Engineer: The starting design is a 65-residue minibinder against a bacterial HIT domain-containing protein.

Target: MEHIWAPWRIQYILGEKPEGCILCDKPAEKKDVENYILYRGKTNFIMLNSYPYNPGHLLIAPYSHVSDPGKLTEEERNEHFELISKSLEVLKKAFDPGGFNIGANIGKVAGAGIEDHFHSHIVPRWQGDTNYIPVLADLRVIPQALSDTYQMLRGKF

Starting binder: SWHETLSEIADYIKAGKYKEAKELIEKLKKELDNAPESDNEAYLYFMRKAASLMMEYVEEKLAQQ

Backbone model:
Amino acid sequence: MEHIWAPWRIQYILGEKPEGCILCDKPAEKKDVENYILYRGKTNFIMLNSYPYNPGHLLIAPYSHVSDPGKLTEEERNEHFELISKSLEVLKKAFDPGGFNIGANIGKVAGAGIEDHFHSHIVPRWQGDTNYIPVLADLRVIPQALSDTYQMLRGKF
Amino acid sequence: SWHETLSEIADYIKAGKYKEAKELIEKLKKELDNAPESDNEAYLYFMRKAASLMMEYVEEKLAQQ
């Protein structure tokens, strides 16, 4: 199984973690541009990941602060998967990736950075990206492109 | 494909072969500058950003020789 590695995530993991829950706090702040919120659904929202593995890396999260997806309501689960599908359509048009990784890390052992608030990752992928993405990450290409990526995706959902 | 080119550039950078990397980055930049308009606006933006930052890095490394 191919391992996605992001060196800037090492600094996030080793550094100070924010108090509180950013997935609760950011949607409550009504600062979507600053917080990279791309879409506010009825029960879930989509945001650009500030610590991306690859270009176009999105997070989808319910507003509800639950760690276990089994504790979500049927409505929350249904919208969550609808937004996954919509995100694939938007990212395919914007980035034309070769494919996607879709998943969640549940629990600290699985590598969850925000273990108390369930969320899904959508990661665009290209042939050979495991070879070149680490080099681009060391050169900070992906983090430097975040604001412009947000503007290019804004309004597409 | 541009991704194959990126992979070759990455291999040269990892090997410290910065002159060879620079030649491929120049080829990539020319292709990106001449790319036709595309619905994949974010993809072209990302590729151009990547090429520019890789060139800065490689030129810095060559200047240290």
């Amino acid at each position: 199984m191919e391992h996605i590695w992001a060196p800037w995530r090492i600094q996030y993991i080793l550094g100070e973690k924010p108090e509180g829950c950013i997935l609760c706090d950011k949607p409550a702040e009504k600062k979507d541009v600053e917080n990279y919120i791309l879409y506010r659904g009825k029960t879930n929202f989509i945001m650009l990941n500030s610590y991306p593995y690859n270009p176009g890396h999105l997070l989808i999260a319910p507003y509800s602060h639950v760690s276990d997806p089994g504790k979500l309501t049927e409505e929350e689960r249904n919208e969550h998967f609808e937004l996954i599908s919509k995100s694939l359509e938007v990212l395919k048009k914007a980035f034309d990736p070769g494919g996607f990784n879709i998943g969640a890390n549940i629990g600290k052992v699985a590598g969850a950075g925000i273990e108390d608030h369930f969320h899904s990752h959508i990661v665009p992928r290209w042939q050979g990206d495991t070879n070149y993405i680490p080099v681009l990450a060391d050169l900070r290409v992906i983090p430097q492109a975040l604001s412009d990526t947000y503007q290019m995706l804004r309004g597409k959902f | 494909s541009w991704h194959e080119t990126l992979s070759e550039i990455a291999d040269y950078i990892k090997a410290g072969k910065y002159k060879e990397a620079k030649e491929l980055i120049e080829k990539l930049k020319k292709e990106l500058d001449n790319a036709p308009e595309s619905d994949n606006e974010a993809y072209l933006y990302f590729m151009r950003k990547a090429a520019s930052l890789m060139m800065e890095y490689v030129e810095e490394k060559l200047a240290q020789q």

How does it sit?

Analyst: The structures and binding effects here are computed, not measured, and may be mistaken. Two binder helices form most of the interface. On helix 1, H3, L6 and A10 gather around target Y132, while S7, D11 and K14 hydrogen-bond to target N131. On helix 3, A42 nestles against target A94, F95 and M152, and F46, A50, L53, M54 and Y57 cover a hydrophobic stretch including target L136, L139 and V141. Each step mutates the incumbent, the best binder so far.

Engineer: How does K14->R + Y43->R + Y45->M compare with the start in affinity?

Analyst: It is predicted to outperform the start and becomes the incumbent. R14 keeps the lysine's contacts. R43 trades packing against target W126 for a salt bridge with target D96. M45 stays against target D148 and M152 but cannot keep tyrosine's hydrogen bond to D148, which now pairs with binder K49. The new charge pairs plausibly help, though no mutation is isolated.

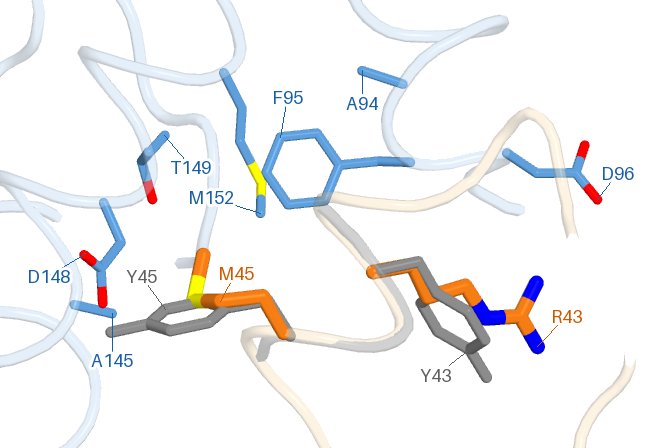
Y45->M and Y43->R, with old side chains gray, new ones orange and target residues, including F95, D96, D148 and M152, blue. Here and below, any dashes link polar atoms that lie close in one sampled model; only those that persist from model to model count as bonds in the text.

Engineer: Does E4->L compromise recognition of the target?

Analyst: No, predicted recognition improves, and L4 is kept. The helix 1 glutamate has no stable partner, whereas leucine rests against target Q127. Binder E41 also gains contact with target M152. Extra buried surface may explain the benefit.

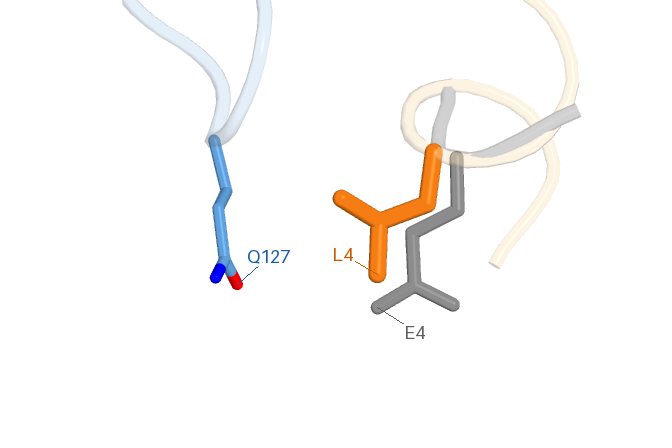
E4->L beside target Q127.

Engineer: Classify K27->A as affinity-enhancing, affinity-reducing or neutral.

Analyst: Affinity-reducing in the prediction, so K27 stays. Neither side chain at this helix 2 position steadily touches the target, so the contacts do not explain the loss.

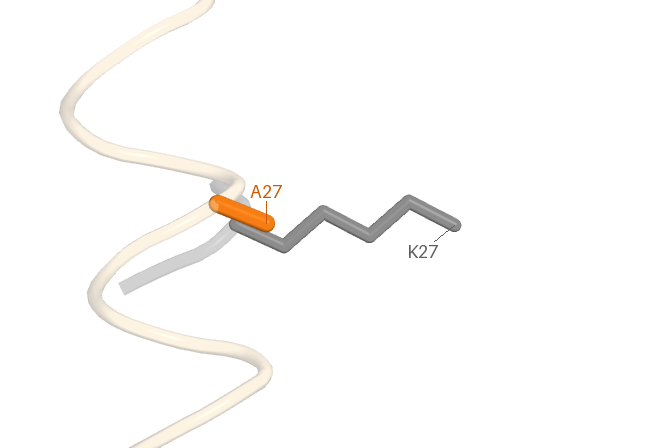
K27->A, with no target residue close enough to draw.

Engineer: How does A50->Q compare with the incumbent?

Analyst: Its predicted affinity falls far short. A50 on helix 3 lies against target L136, and the variant cannot be placed reliably. A longer, polar side chain probably fits poorly against that hydrophobic surface.

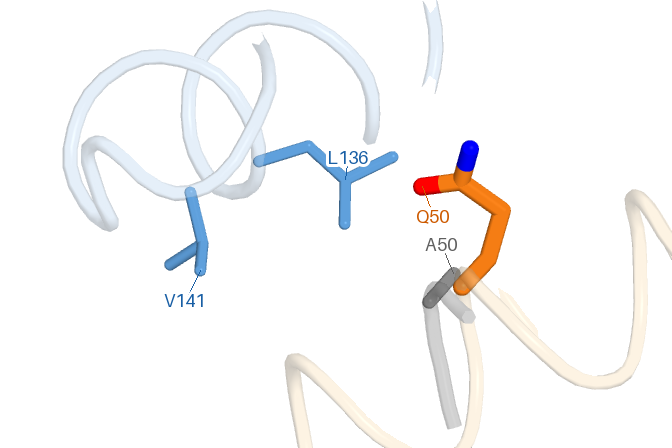
A50->Q near target L136 and V141.

Engineer: Does A42->M + K49->W compromise recognition?

Analyst: Yes, severely, as modelled. In the incumbent, A42 fits against target A94, F95 and M152, and K49 pairs with target D148. No dependable binding arrangement emerges for the variant. Crowding by methionine, loss of the positive charge, or both could be responsible.

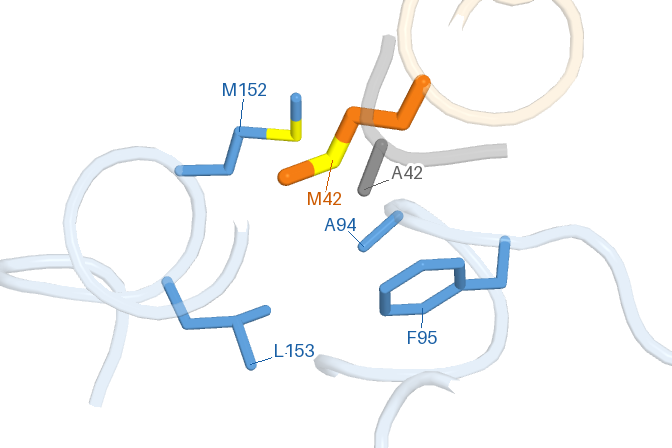
A42->M among target A94, F95, M152 and L153.

Engineer: How would you classify D39->A?

Analyst: Strongly affinity-reducing by prediction, so the incumbent stands. D39, in the loop before helix 3, only grazes target K93 and A94, yet the variant has no convincing placement. Such slight contacts cannot account for that, though an effect on loop shape is possible.

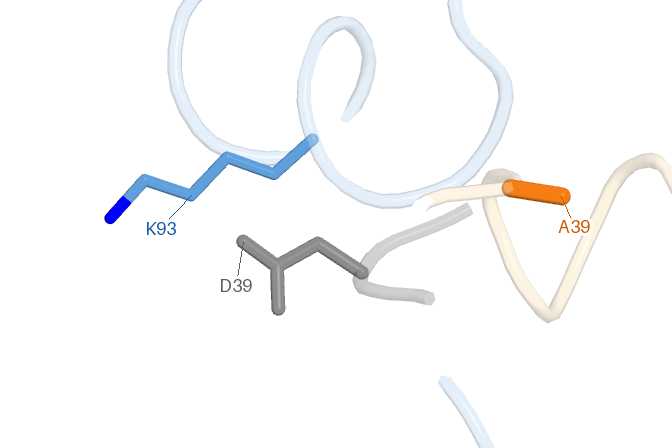
D39->A near target K93, with the variant laid onto the earlier design's pose.

Engineer: Where does Y57->I stand against the incumbent?

Analyst: Far below it in expected affinity. Y57, late in helix 3, leans on target L139, and with isoleucine the binding geometry becomes uncertain. Hydrophobicity alone seems insufficient, and the ring's reach or shape may matter.

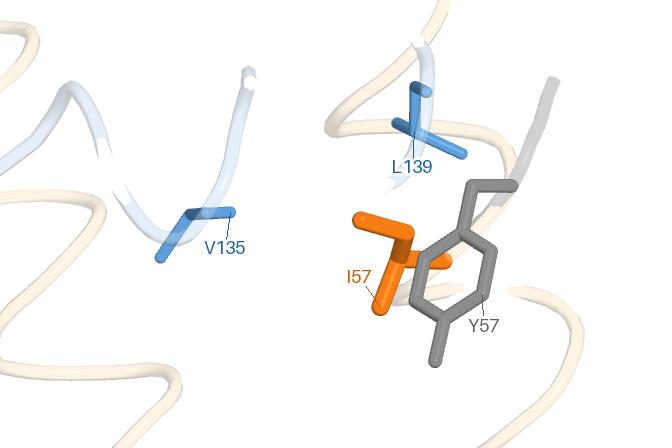
Y57->I near target V135 and L139.

Engineer: Does L4->R + D39->N + K49->S impair recognition?

Analyst: Yes, predicted recognition drops sharply, with no trustworthy complex to inspect. The mutations replace the leucine touching target Q127, neutralize the loop aspartate and remove the lysine paired with target D148. Serine cannot form that salt bridge, but the three effects are inseparable here.

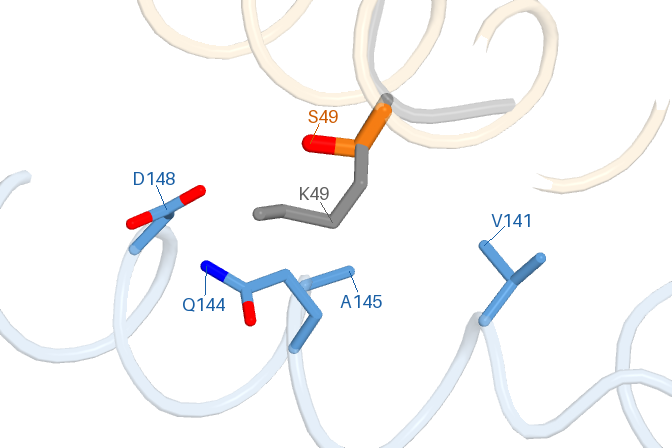
K49->S near target V141, Q144, A145 and D148.

Engineer: Which affinity class fits D39->E + N40->R?

Analyst: Affinity-reducing, as computed. E39 makes no lasting contact. R40 keeps asparagine's hydrogen bond to the target K93 backbone and adds packing against target K93, A94 and D96. However, binder A42 loses its backbone hydrogen bond to target A94, suggesting that the larger loop residues disturb how helix 3 sits.

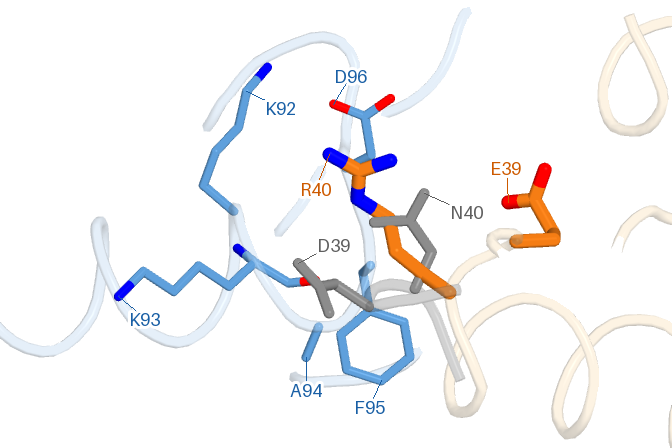
N40->R and D39->E near target K93, A94 and D96.

Engineer: How does L6->K + D39->N + K49->A compare?

Analyst: It is predicted to trail the incumbent badly, and its position on the target is unresolved. Lysine puts a charge where L6 meets the ring of target Y132, and alanine cannot pair with target D148 as K49 does. Either could hurt, as could the loop mutation.

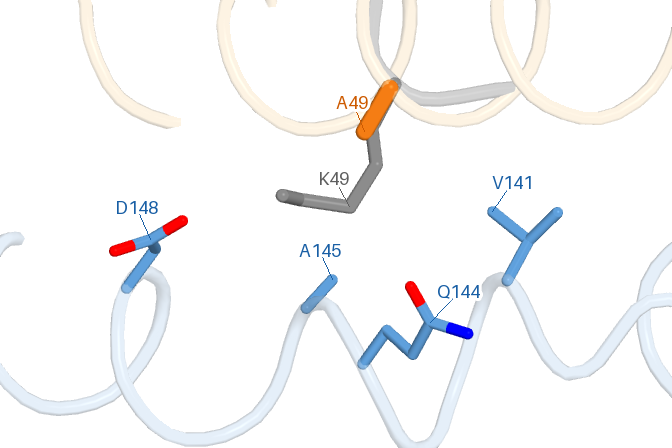
K49->A near target Q144, A145 and D148, with the variant laid onto the earlier design's pose.

Engineer: Does N40->G + L53->A compromise recognition?

Analyst: No, modelled recognition improves, making this the incumbent. G40 gives up the hydrogen bond to target K93 and only brushes the surface. On helix 3, A53 touches target L139, whereas leucine meets target V141. Binder R14 and K49 add packing against target N131 and D148 respectively, while some contacts with target V135 and Q144 disappear. Glycine may let the loop turn more easily, but neither mutation can take sole credit.

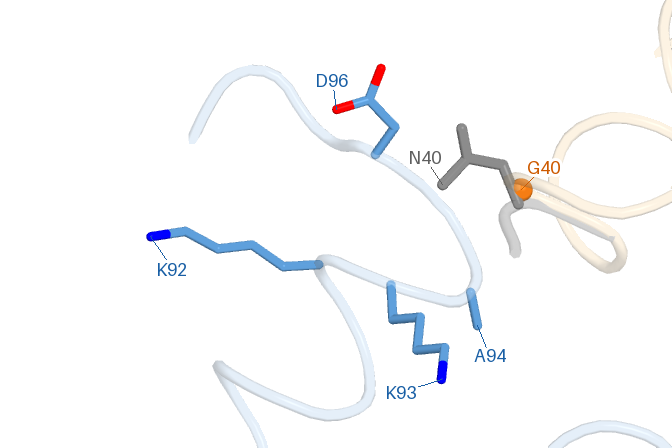
N40->G near target K92, K93, A94 and D96.

Engineer: Classify M45->V + Y57->R.

Analyst: Strongly affinity-reducing in the model. V45 loses methionine's contact with target M152. R57 still touches target L139 and gains a salt bridge with target D138, but binder F46 and M54 lose target I142 and L139 respectively, and the backbone bond from binder A42 to target A94 goes. The new charge pair apparently cannot offset looser packing along helix 3.

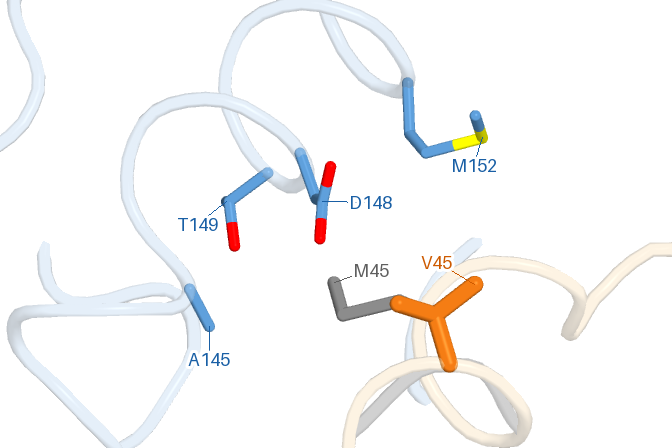
M45->V near target A145, D148, T149 and M152.

Engineer: How does R14->K + A42->R measure up?

Analyst: It falls far short in predicted affinity. K14 preserves the hydrogen bonds to target N131. R42 keeps only target M152 among alanine's partners, and binder positions 42 and 43 both lose their backbone bonds to target A94. Bulk at 42 is the likelier cause, though this step does not isolate it.

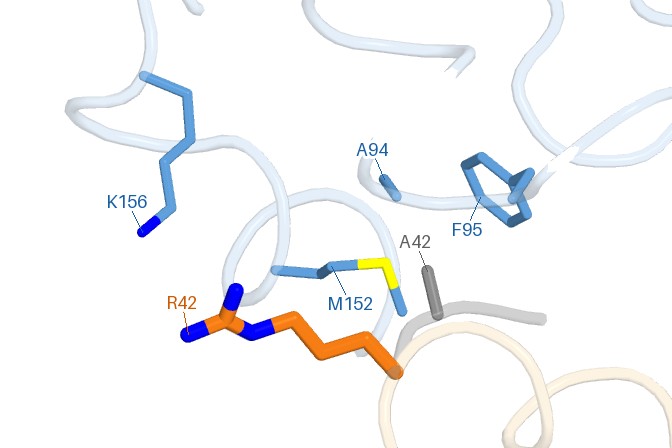
A42->R near target A94, F95, M152 and K156.

Engineer: Does D39->A + R48->K compromise recognition?

Analyst: No, recognition is predicted to improve, and both carry forward. D39 has no steady contact by now, A39 merely skims target F95 and D96, and neither residue at 48 on helix 3 engages the target. The contacts leave the gain unexplained. Since D39->A alone fares so poorly in the earlier design, its effect may depend on context, perhaps the neighboring G40 or the accompanying K48.

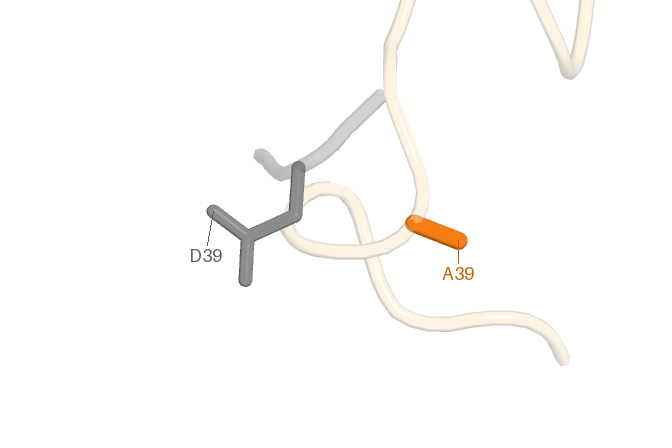
D39->A, with the old binder laid onto the new pose and no target residue close enough to draw.

Engineer: Is A42->L enhancing, reducing or neutral?

Analyst: It reduces computed affinity, so A42 stays. Leucine keeps alanine's contacts and also reaches target T149 and L153, but binder M54 loses target L139. The added bulk may shift helix 3, consistent with the poor showing of the variants carrying methionine or arginine here.

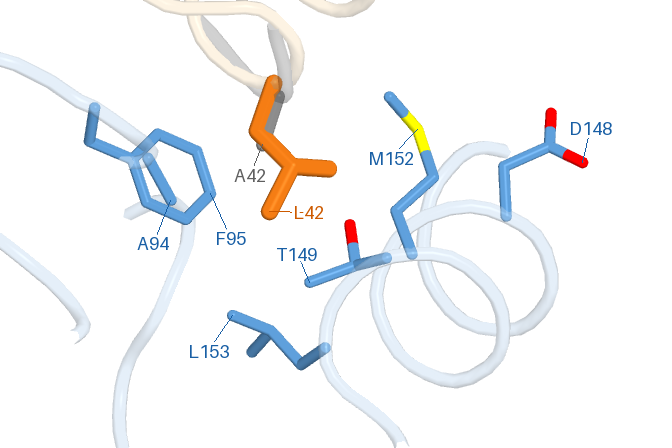
A42->L among target A94, F95, T149, M152 and L153.

Engineer: How does D11->N + R14->T compare with the incumbent?

Analyst: Its expected affinity falls short. D11 and R14 both hydrogen-bond to target N131, whereas N11 scarcely reaches it and T14 only grazes target V135. Binder S7 gains contact with target G128, apparently too little to replace that polar network.

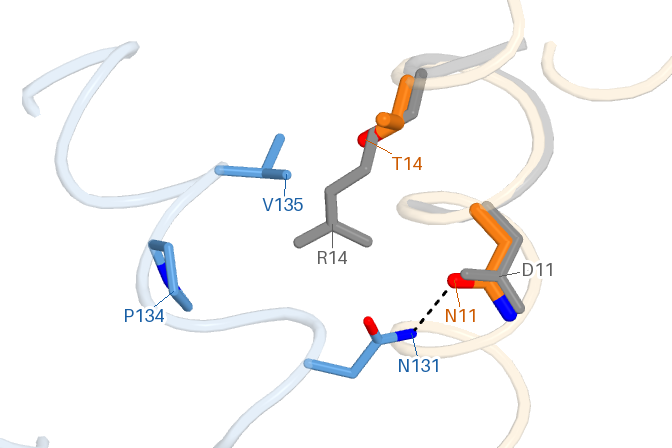
R14->T and D11->N near target N131, P134 and V135.

Engineer: Does R43->M compromise recognition?

Analyst: No, predicted recognition is essentially unaffected, and the incumbent keeps R43. Methionine retains the backbone bond to target A94 and the contact with target F95, while exchanging the salt bridge to target D96 for packing against target W126. The two interactions seem roughly equivalent here.

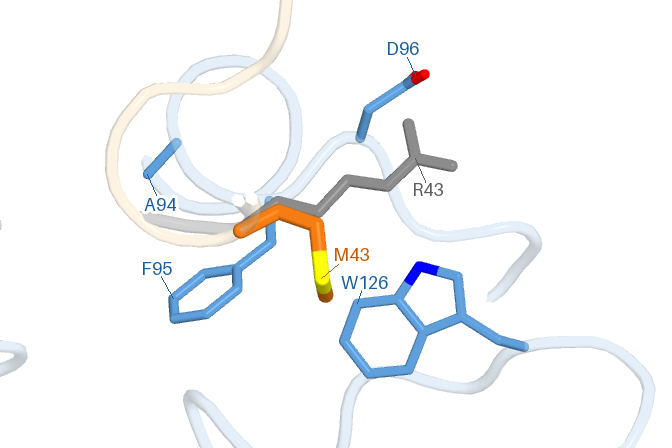
R43->M near target A94, F95, D96 and W126.

Engineer: Classify A42->F + R43->L + A50->F.

Analyst: Strongly affinity-reducing by prediction, with no reliable bound arrangement. Large rings replace the alanines facing target F95 and L136, and leucine cannot form arginine's salt bridge with target D96. Since methionine is tolerated at binder position 43, crowding at 42 or 50 is the more plausible cause.

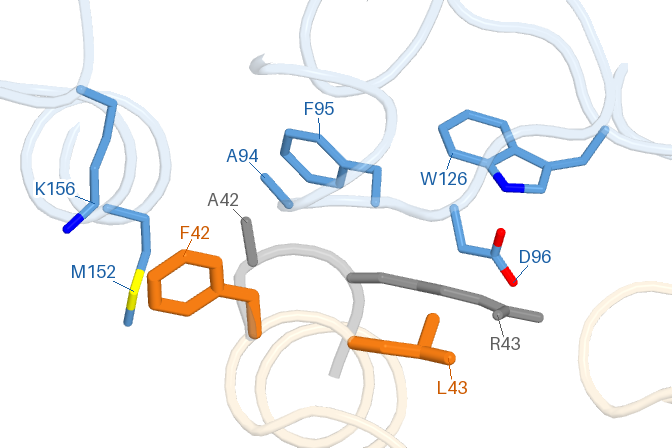
A42->F and R43->L near target A94, F95, D96, W126 and M152.

Engineer: Which design is best overall?

Analyst: The one carrying E4->L + K14->R + D39->A + N40->G + Y43->R + Y45->M + R48->K + L53->A. It is predicted to bind far better than the start, with a confidently modelled interface.

Final binder: SWHLTLSEIADYIRAGKYKEAKELIEKLKKELDNAPESAGEARLMFMKKAASAMMEYVEEKLAQQ

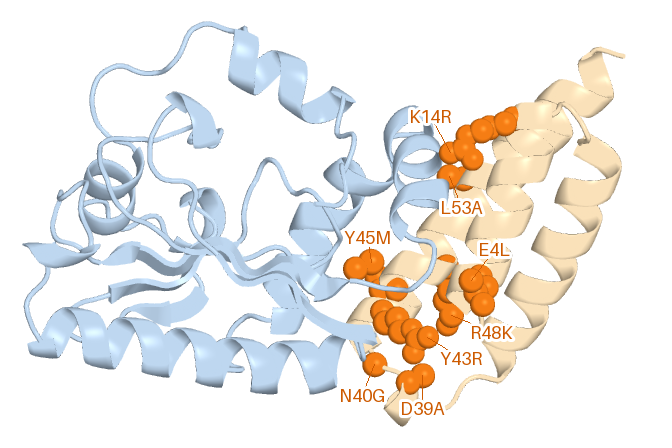
The whole final complex, with the target pale blue, the binder pale orange and side chains that differ from the start as orange spheres.

Engineer: What does this target want from a binder?

Analyst: On helix 1, the predictions favor hydrogen-bonding side chains at 7, 11 and 14 around target N131, packing from H3, L6 and A10 around target Y132, and leucine at 4 against target Q127.

On helix 3, they favor a backbone close enough to hydrogen-bond with target A94, and small alanines at 42 and 50. Larger hydrophobic residues belong at 45, where methionine reaches target M152, and at 46, 54 and 57, over the patch formed by target L136, L139 and V141. Lysine at 49 complements target D148, although its replacements never appear alone. Position 43 accepts arginine or methionine.

They disfavor bulk at binder positions 42 and 50, replacing the tyrosine at 57, and stripping hydrogen bonds from target N131. Added contacts are no guarantee of better predicted binding, and mutations in the loop at 39 and 40 need judging together with the surrounding sequence.